Target, the tail fiber adhesin protein from unclassified Ounavirinae: MAIGSGWVGSSAVSETGQRWMSAARTTVRLSASGWMSELIGKSKADAIMTVGKYTNGALTALGYIAGGQTATGSLTGTIGGYRVDNLSTATLGGQYPAATMVLSTMPNKNWVLNIDGTNFTFTPTFSSGKLYQYDCTNPTGLINLLNPRVGKQIPILVVS

Starting nanobody (VHH), numbered sequentially: QVQLQESGGGLVQAGGSLRLSCAGSGRIDLIRVTAWFRQAPGKEREFVSSIDLKLGSTVYRDSVKGRFTIARDNAANAVYLQMNSLKPEDTAVYYCAARMKFTDQIYWGQGTQVTVSS

Co-folded model of the target and the binder:
Amino acid sequence: MAIGSGWVGSSAVSETGQRWMSAARTTVRLSASGWMSELIGKSKADAIMTVGKYTNGALTALGYIAGGQTATGSLTGTIGGYRVDNLSTATLGGQYPAATMVLSTMPNKNWVLNIDGTNFTFTPTFSSGKLYQYDCTNPTGLINLLNPRVGKQIPILVVS
Amino acid sequence: QVQLQESGGGLVQAGGSLRLSCAGSGRIDLIRVTAWFRQAPGKEREFVSSIDLKLGSTVYRDSVKGRFTIARDNAANAVYLQMNSLKPEDTAVYYCAARMKFTDQIYWGQGTQVTVSS
Repeated sequence: MAIGSGWVGSSAVSETGQRWMSAARTTVRLSASGWMSELIGKSKADAIMTVGKYTNGALTALGYIAGGQTATGSLTGTIGGYRVDNLSTATLGGQYPAATMVLSTMPNKNWVLNIDGTNFTFTPTFSSGKLYQYDCTNPTGLINLLNPRVGKQIPILVVS
Repeated sequence: QVQLQESGGGLVQAGGSLRLSCAGSGRIDLIRVTAWFRQAPGKEREFVSSIDLKLGSTVYRDSVKGRFTIARDNAANAVYLQMNSLKPEDTAVYYCAARMKFTDQIYWGQGTQVTVSS
């Protein structure tokens, strides 16, 4: 029985299977409240990242890197209207946590991003041509957030 | 698009000193971090030290803290590793590595042998 689409009001109440229906009703009720929060977060997300992991030699990277030999993950959307070429963490030899963002153009400002529910601050460090690099002030925190999320999609919102 | 060349390795008695140098060519303006790694026969390559070329901050493996110093040689466009109070367990091939701005790509040198005799 198809419950989800054109019959939600009447069919969902007709309750397929007790455990499945209990999960479905729980999902629908949590979806109604939790879905509205999750939908609002996802529909208002500035970017969606599929979290990648790259390892080679002593480098471990998590997040999104657009190209080159370290390319990993993917990202749709923008940060502040700019294309994102890198939003990732790295360690060297299991040490030296770093986290960076690279945007396609040049606002010389700090960014605060909400990444799957946690705020991270990025401060500008380098520019070259049309690329701007920002360092995260809490790279270990971002590593800890991304590590269990490898392979998953997460929302990113510009807070400021 | 960066090439790295190590120099300064050799044979030294325990308690002695050596100074390794890492010279870069190509787009060395794009290097963010220069690091030294080492690899003893039959072992995995391990981190020794790094310097962030923008911030100047340095990091050391615990076993070399106080004995080794990493620094930038601005005149030579190079990074060096001063190794003092050398021990036989410091014997290894030492590699220079560069982590790039923007892309996080890693480039490696060819390595230089350091042998510390007891």

Binding was never measured, and every structure and outcome described here came from a prediction model.

## Step 1: CDR3

M100V + K101T + D104N gave a much poorer predicted binder than the starting design, which remained the reference. The binder's K101 had rested against target F126 and its D104 had hydrogen-bonded to target N86, while M100 made no consistent contact. The variant could not be placed reliably on the target, so the loss could not be traced to one substitution.

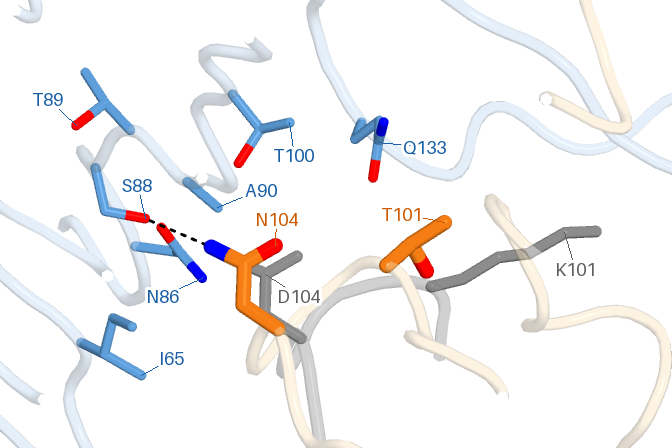
D104N and K101T are shown with target N86, S88 and Q133, with old side chains in gray, new ones in orange and target residues in blue. Only one of the repeated predictions is pictured each time, with dashes for its possible hydrogen bonds; the text follows the consensus of the predictions, so the two can differ.

## Step 2: CDR3

With K101S + Q105K, the nanobody was a far poorer predicted binder than the reference. Serine probably lacked the reach of K101 toward target F126, and lysine added a charge where Q105 had lain against target Q69. No dependable pose emerged to test either explanation.

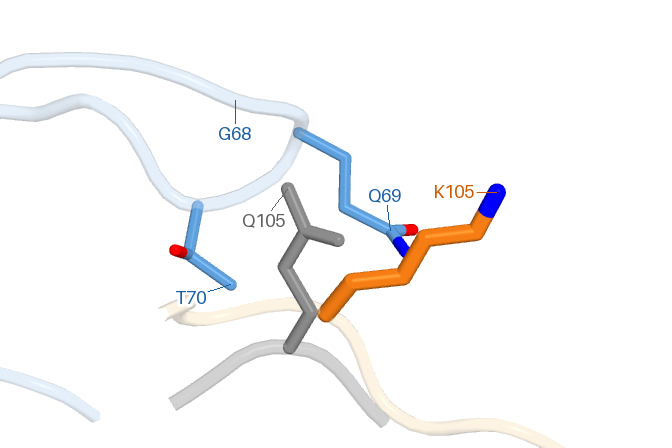
Q105K is overlaid on the reference pose, with target G68, Q69 and T70.

## Step 3: CDR2 and CDR3

S50F + F102H made a much poorer predicted binder, with no settled pose. Binder S50 had only grazed target Y96, but F102 had nestled among target V102, F126 and L131 and formed backbone hydrogen bonds with target N86 and Q133. The more polar histidine may have suited that patch badly, or the added bulk at position 50 may have interfered.

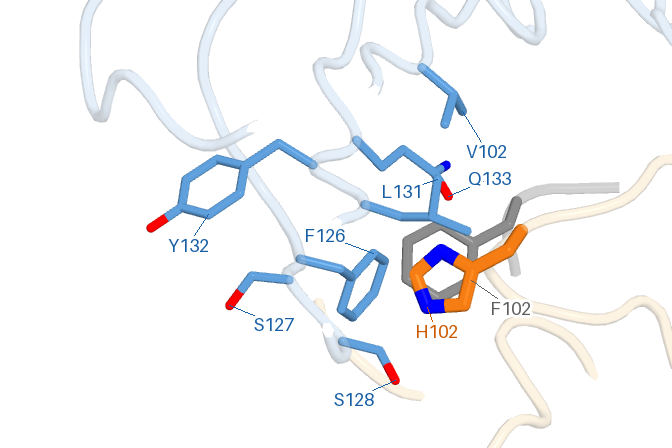
F102H is superimposed on the reference pose, with target V102, F126, L131 and Q133.

## Step 4: CDR2 and CDR3

A far poorer predicted binder resulted from V59K + T103V + D104T. In the reference, V59 had leaned on target Y96, T103 had a backbone hydrogen bond with target T70, and D104 bonded to target N86. Trading a compact hydrophobic contact for a charged one could have been costly, although the variant's placement was too uncertain to tell.

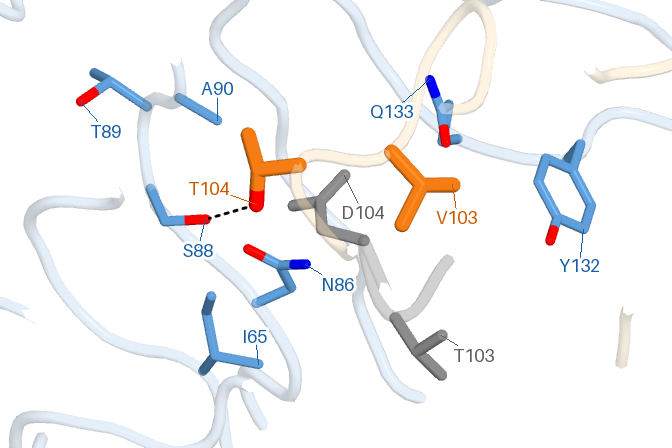
D104T and T103V appear with target I65, N86 and S88.

## Step 5: CDR1 and CDR3

The R32Y + D104V variant was a much poorer predicted binder and found no convincing pose. Tyrosine could not keep the salt bridge from R32 to target D135, and valine's side chain could not replace the hydrogen bond from D104 to target N86. The starting pose may have depended on one or both links.

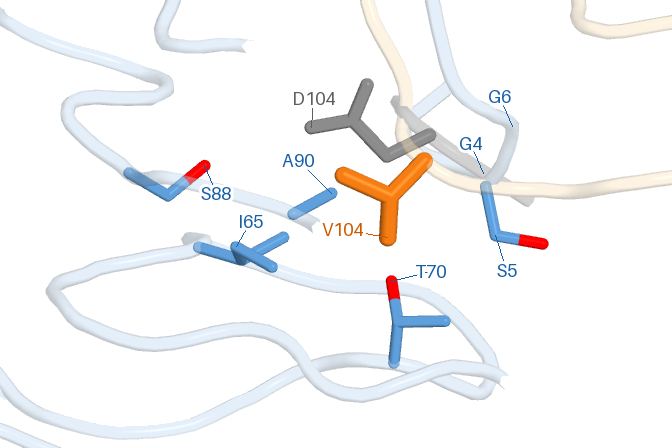
D104V is drawn with target I65, T70, S88 and A90.

## Step 6: CDR2 and CDR3

V59T + T103E left the nanobody a far poorer predicted binder, with no reliable orientation. Threonine put a hydroxyl where V59 had met the ring of target Y96, and glutamate added a negative charge beside binder D104. Either change might have been hard to accommodate at the interface.

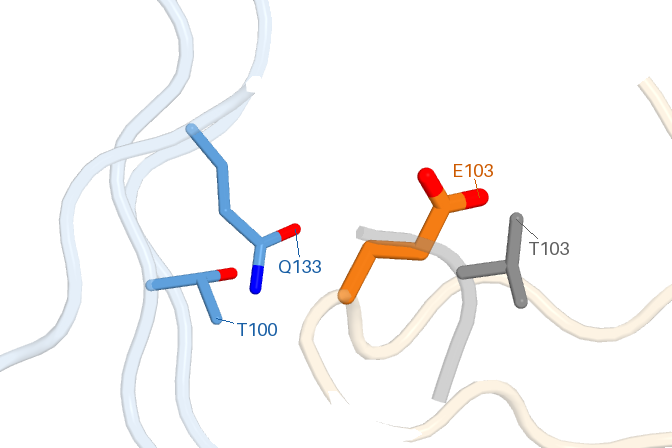
T103E is shown with target T100 and Q133.

## Step 7: All three CDRs

D29E + D52L + R99W produced a better predicted binder, which became the reference. In CDR3, R99 had only brushed the target, whereas W99 lay against target L59, A90, T91, L92 and Y96. In CDR2, L52 lightly touched target Y96 where D52 had no consistent contact, and position 29 in CDR1 stayed out of the interface.

The pose shifted. Binder S50 gained a hydrogen bond and packing with target Y96, and K101 met target Y132. Binder R32 and K54 left target F126, and the salt bridge from R32 to target D135 broke. A broad indole ring on a largely hydrophobic surface was a plausible source of the gain, but R99W was never tested alone.

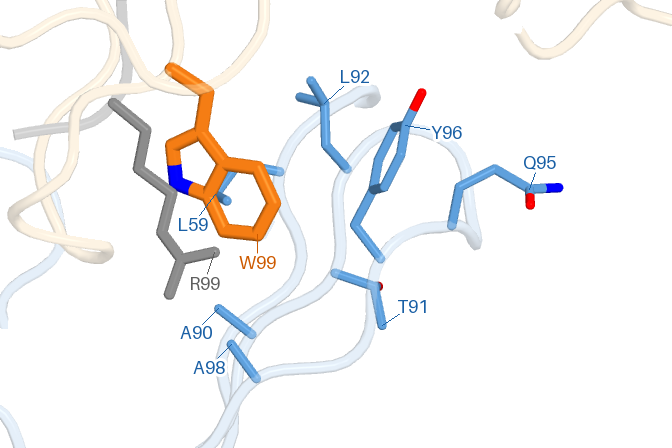
R99W appears with target L59, A90, T91, L92 and Y96.

## Step 8: CDR1 and CDR3

Adding T34M + D104N gave a poorer predicted binder than the new reference. Binder D104 had been resting on target I65, while N104 hydrogen-bonded to target S88 and touched target A90. Position 34 had no lasting target contact before or after, so the contacts did not explain the decline.

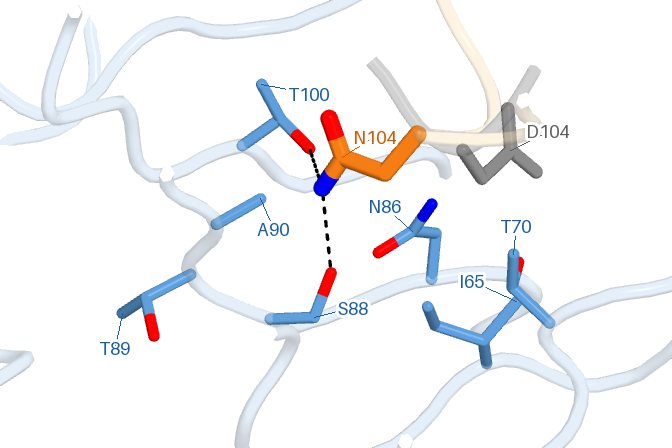
D104N is drawn with target I65, S88 and A90.

## Step 9: CDR2 and CDR3

L52F + D104P + Y107H was a much poorer predicted binder and could not be positioned with confidence. Binder L52 had skimmed target Y96, D104 had contacted target I65, and Y107 had no regular partner. Proline may have distorted CDR3, or phenylalanine may have crowded target Y96.

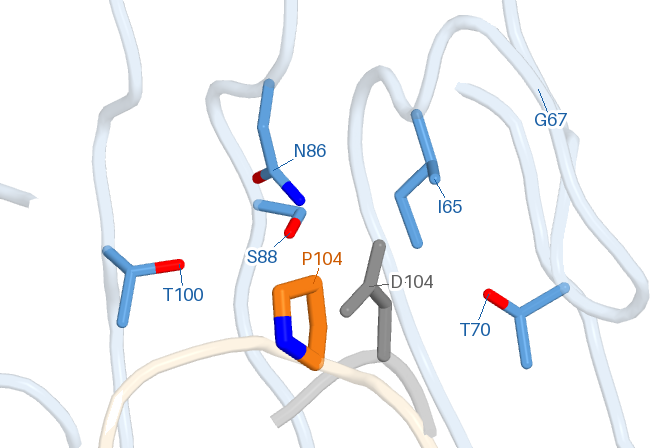
D104P is shown with target I65, T70, N86 and S88.

## Step 10: CDR1 and CDR2

After R32K + S50K + I51Y, the design was a far poorer predicted binder with no trustworthy pose. Binder R32 and I51 had made only glancing contacts, but S50 had fitted against target Y96 and hydrogen-bonded to it. A long, charged lysine probably fitted that space badly, though the other substitutions could have contributed.

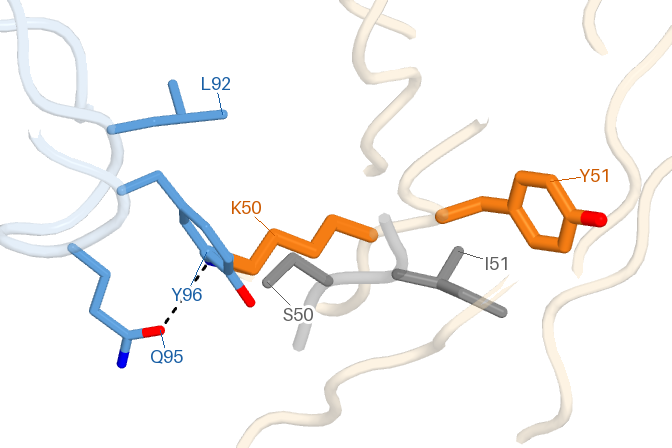
S50K and I51Y appear with target L92, Q95 and Y96.

## Step 11: All three CDRs

R32Y + S57D + T103F yielded a poorer predicted binder. Binder positions 32 and 57 grazed target Y96 both before and after. The faint contacts of position 103 moved from target L59, A90, A98 and T100 to target I65 and T70, and K101 came away from target Y132. The larger ring at 103 may have disturbed CDR3 without gaining firm packing.

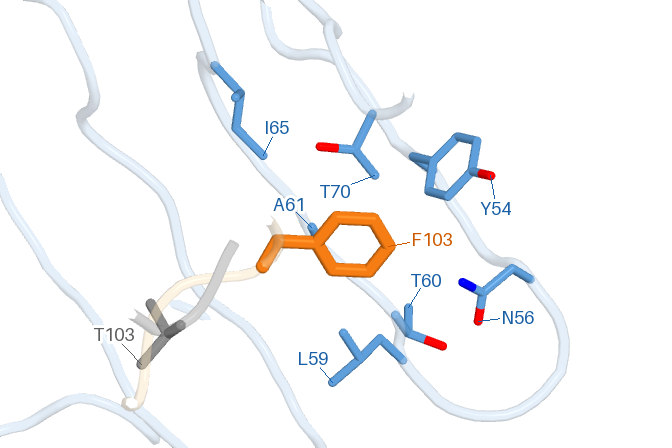
T103F is drawn with target L59, I65 and T70.

## Step 12: CDR1 and CDR3

With R32Y + D104N, the nanobody was a much better predicted binder, and both substitutions were carried into the reference. Y32 packed against target Y96 and A98, which R32 had barely reached. N104 kept the contact with target I65 and added a hydrogen bond to target S88 and a backbone hydrogen bond with target T70. Binder W99 and K101 both gained packing against target A98, and K101 exchanged target Y132 for a salt bridge with target D135.

The same pair had fared badly in step 5, which suggested that it needed the pose reached in step 7. Each substitution had also been part of a poorer variant in step 8 or 11. Their companions there may have been harmful, or the two may have worked only together.

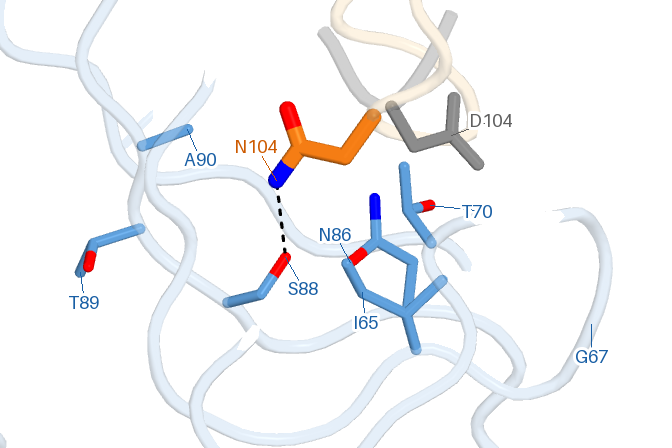
D104N is shown with target I65, T70 and S88.

## Step 13: CDR1 and CDR3

Y32I + A35F + F102Y turned this reference into a far poorer predicted binder, and no clear pose remained. Isoleucine removed the ring lying on target Y96 and A98, and phenylalanine added bulk where A35 had just reached target L92. Tyrosine brought a hydroxyl to the site where binder F102 met target V102 and Y132. Any of these could have spoiled a close fit.

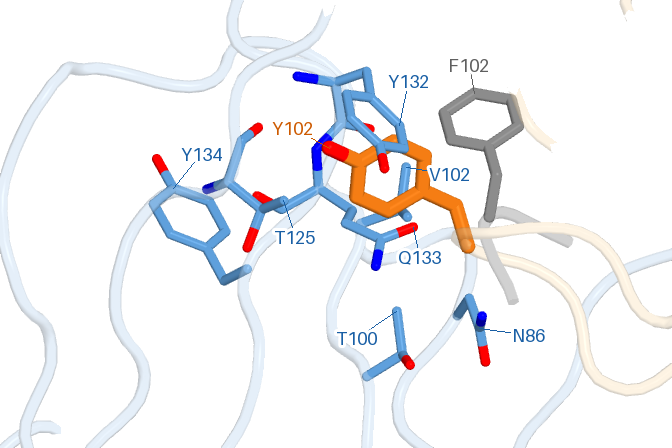
F102Y is overlaid on the reference pose, with target N86, V102, Y132 and Q133.

## Step 14: CDR1 and CDR3

A much poorer predicted binder came from Y32L + F102I + T103R. L32 lost the packing of Y32 against target Y96 and A98, and I102 retained only target Y132. Binder position 103, previously peripheral, took over from F102 the contact with target V102 and a backbone hydrogen bond with target Q133, suggesting that CDR3 had slipped along the target strand. Although some contacts formed elsewhere, W99 lost target L59, L30 lost target Y132, and S50 lost its backbone hydrogen bond with target Y96.

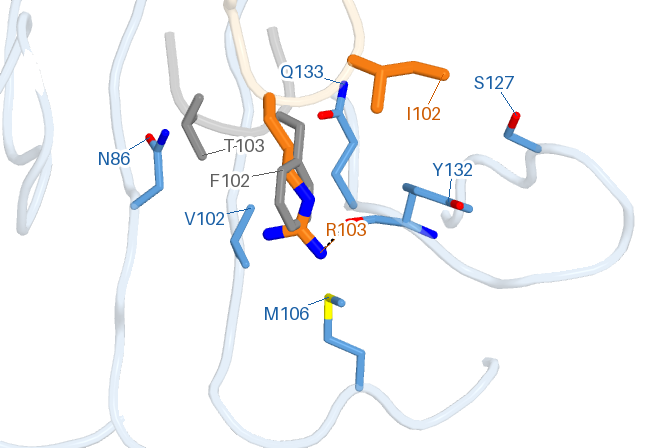
F102I and T103R appear with target N86, V102, Y132 and Q133.

## Step 15: CDR1 and CDR2

The L30V + S50D + L52F variant was a far poorer predicted binder, and its placement was unresolved. In the reference, L30 had rested on target Y132, while S50 and L52 both lay against target Y96, with S50 also hydrogen-bonding to it. Valine may have been too short, or the added charge and bulk may have disrupted the fit around target Y96.

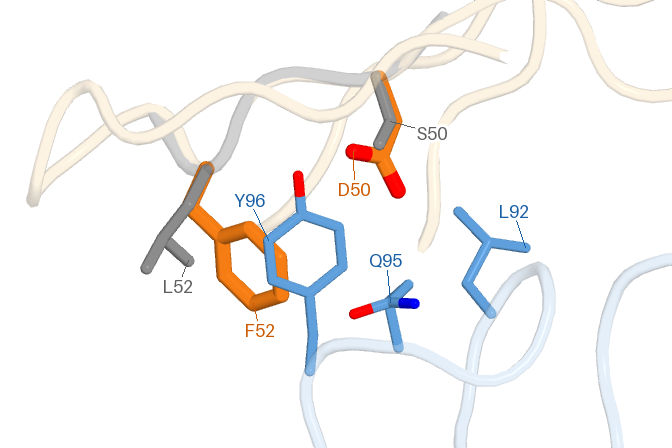
S50D and L52F are superimposed on the reference pose, with target L92, Q95 and Y96.

## Final design

The best predicted binder was the step 12 design, which carried D29E + R32Y + D52L + R99W + D104N. It was a far better predicted binder than the start, and its interface was modelled with confidence.

Final sequence: QVQLQESGGGLVQAGGSLRLSCAGSGRIELIYVTAWFRQAPGKEREFVSSILLKLGSTVYRDSVKGRFTIARDNAANAVYLQMNSLKPEDTAVYYCAAWMKFTNQIYWGQGTQVTVSS

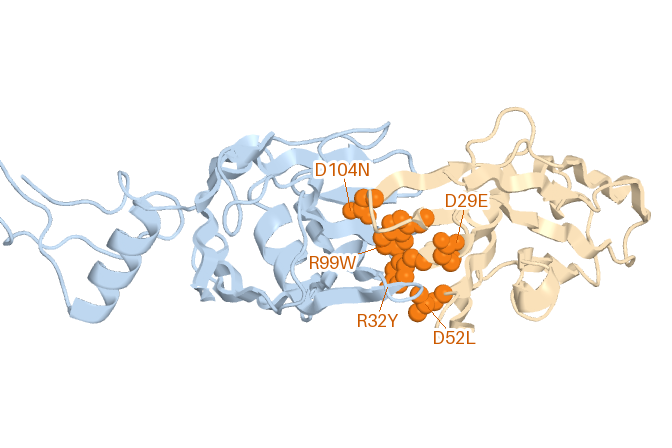
The whole final complex is shown with the target in pale blue, the binder in pale orange and the side chains that differ from the start as orange spheres.

## What the predictions favored

The predictions favored aromatic and hydrophobic side chains over target L59, A90, L92, Y96 and A98. Binder W99 spanned that surface, while Y32, V33, L52, V59 and a small, hydrogen-bonding S50 gathered around target Y96. Binder F102 lay against target V102 and Y132, with backbone hydrogen bonds to target N86 and Q133.

Polar CDR3 residues completed the interface. A positive K101 paired with target D135, a neutral N104 bonded to target S88 and T70, and Q105 bonded to the target loop from G67 to T70. Y32 and N104 helped as a pair only once the step 7 substitutions were present.

The predictions disfavored variants with bulky or charged residues at binder position 50, phenylalanine at 52, aliphatic residues at 32, more polar residues at 59, or replacements of K101, F102 or T103. Every such substitution came with others, so these cautions apply most firmly to the combinations tried.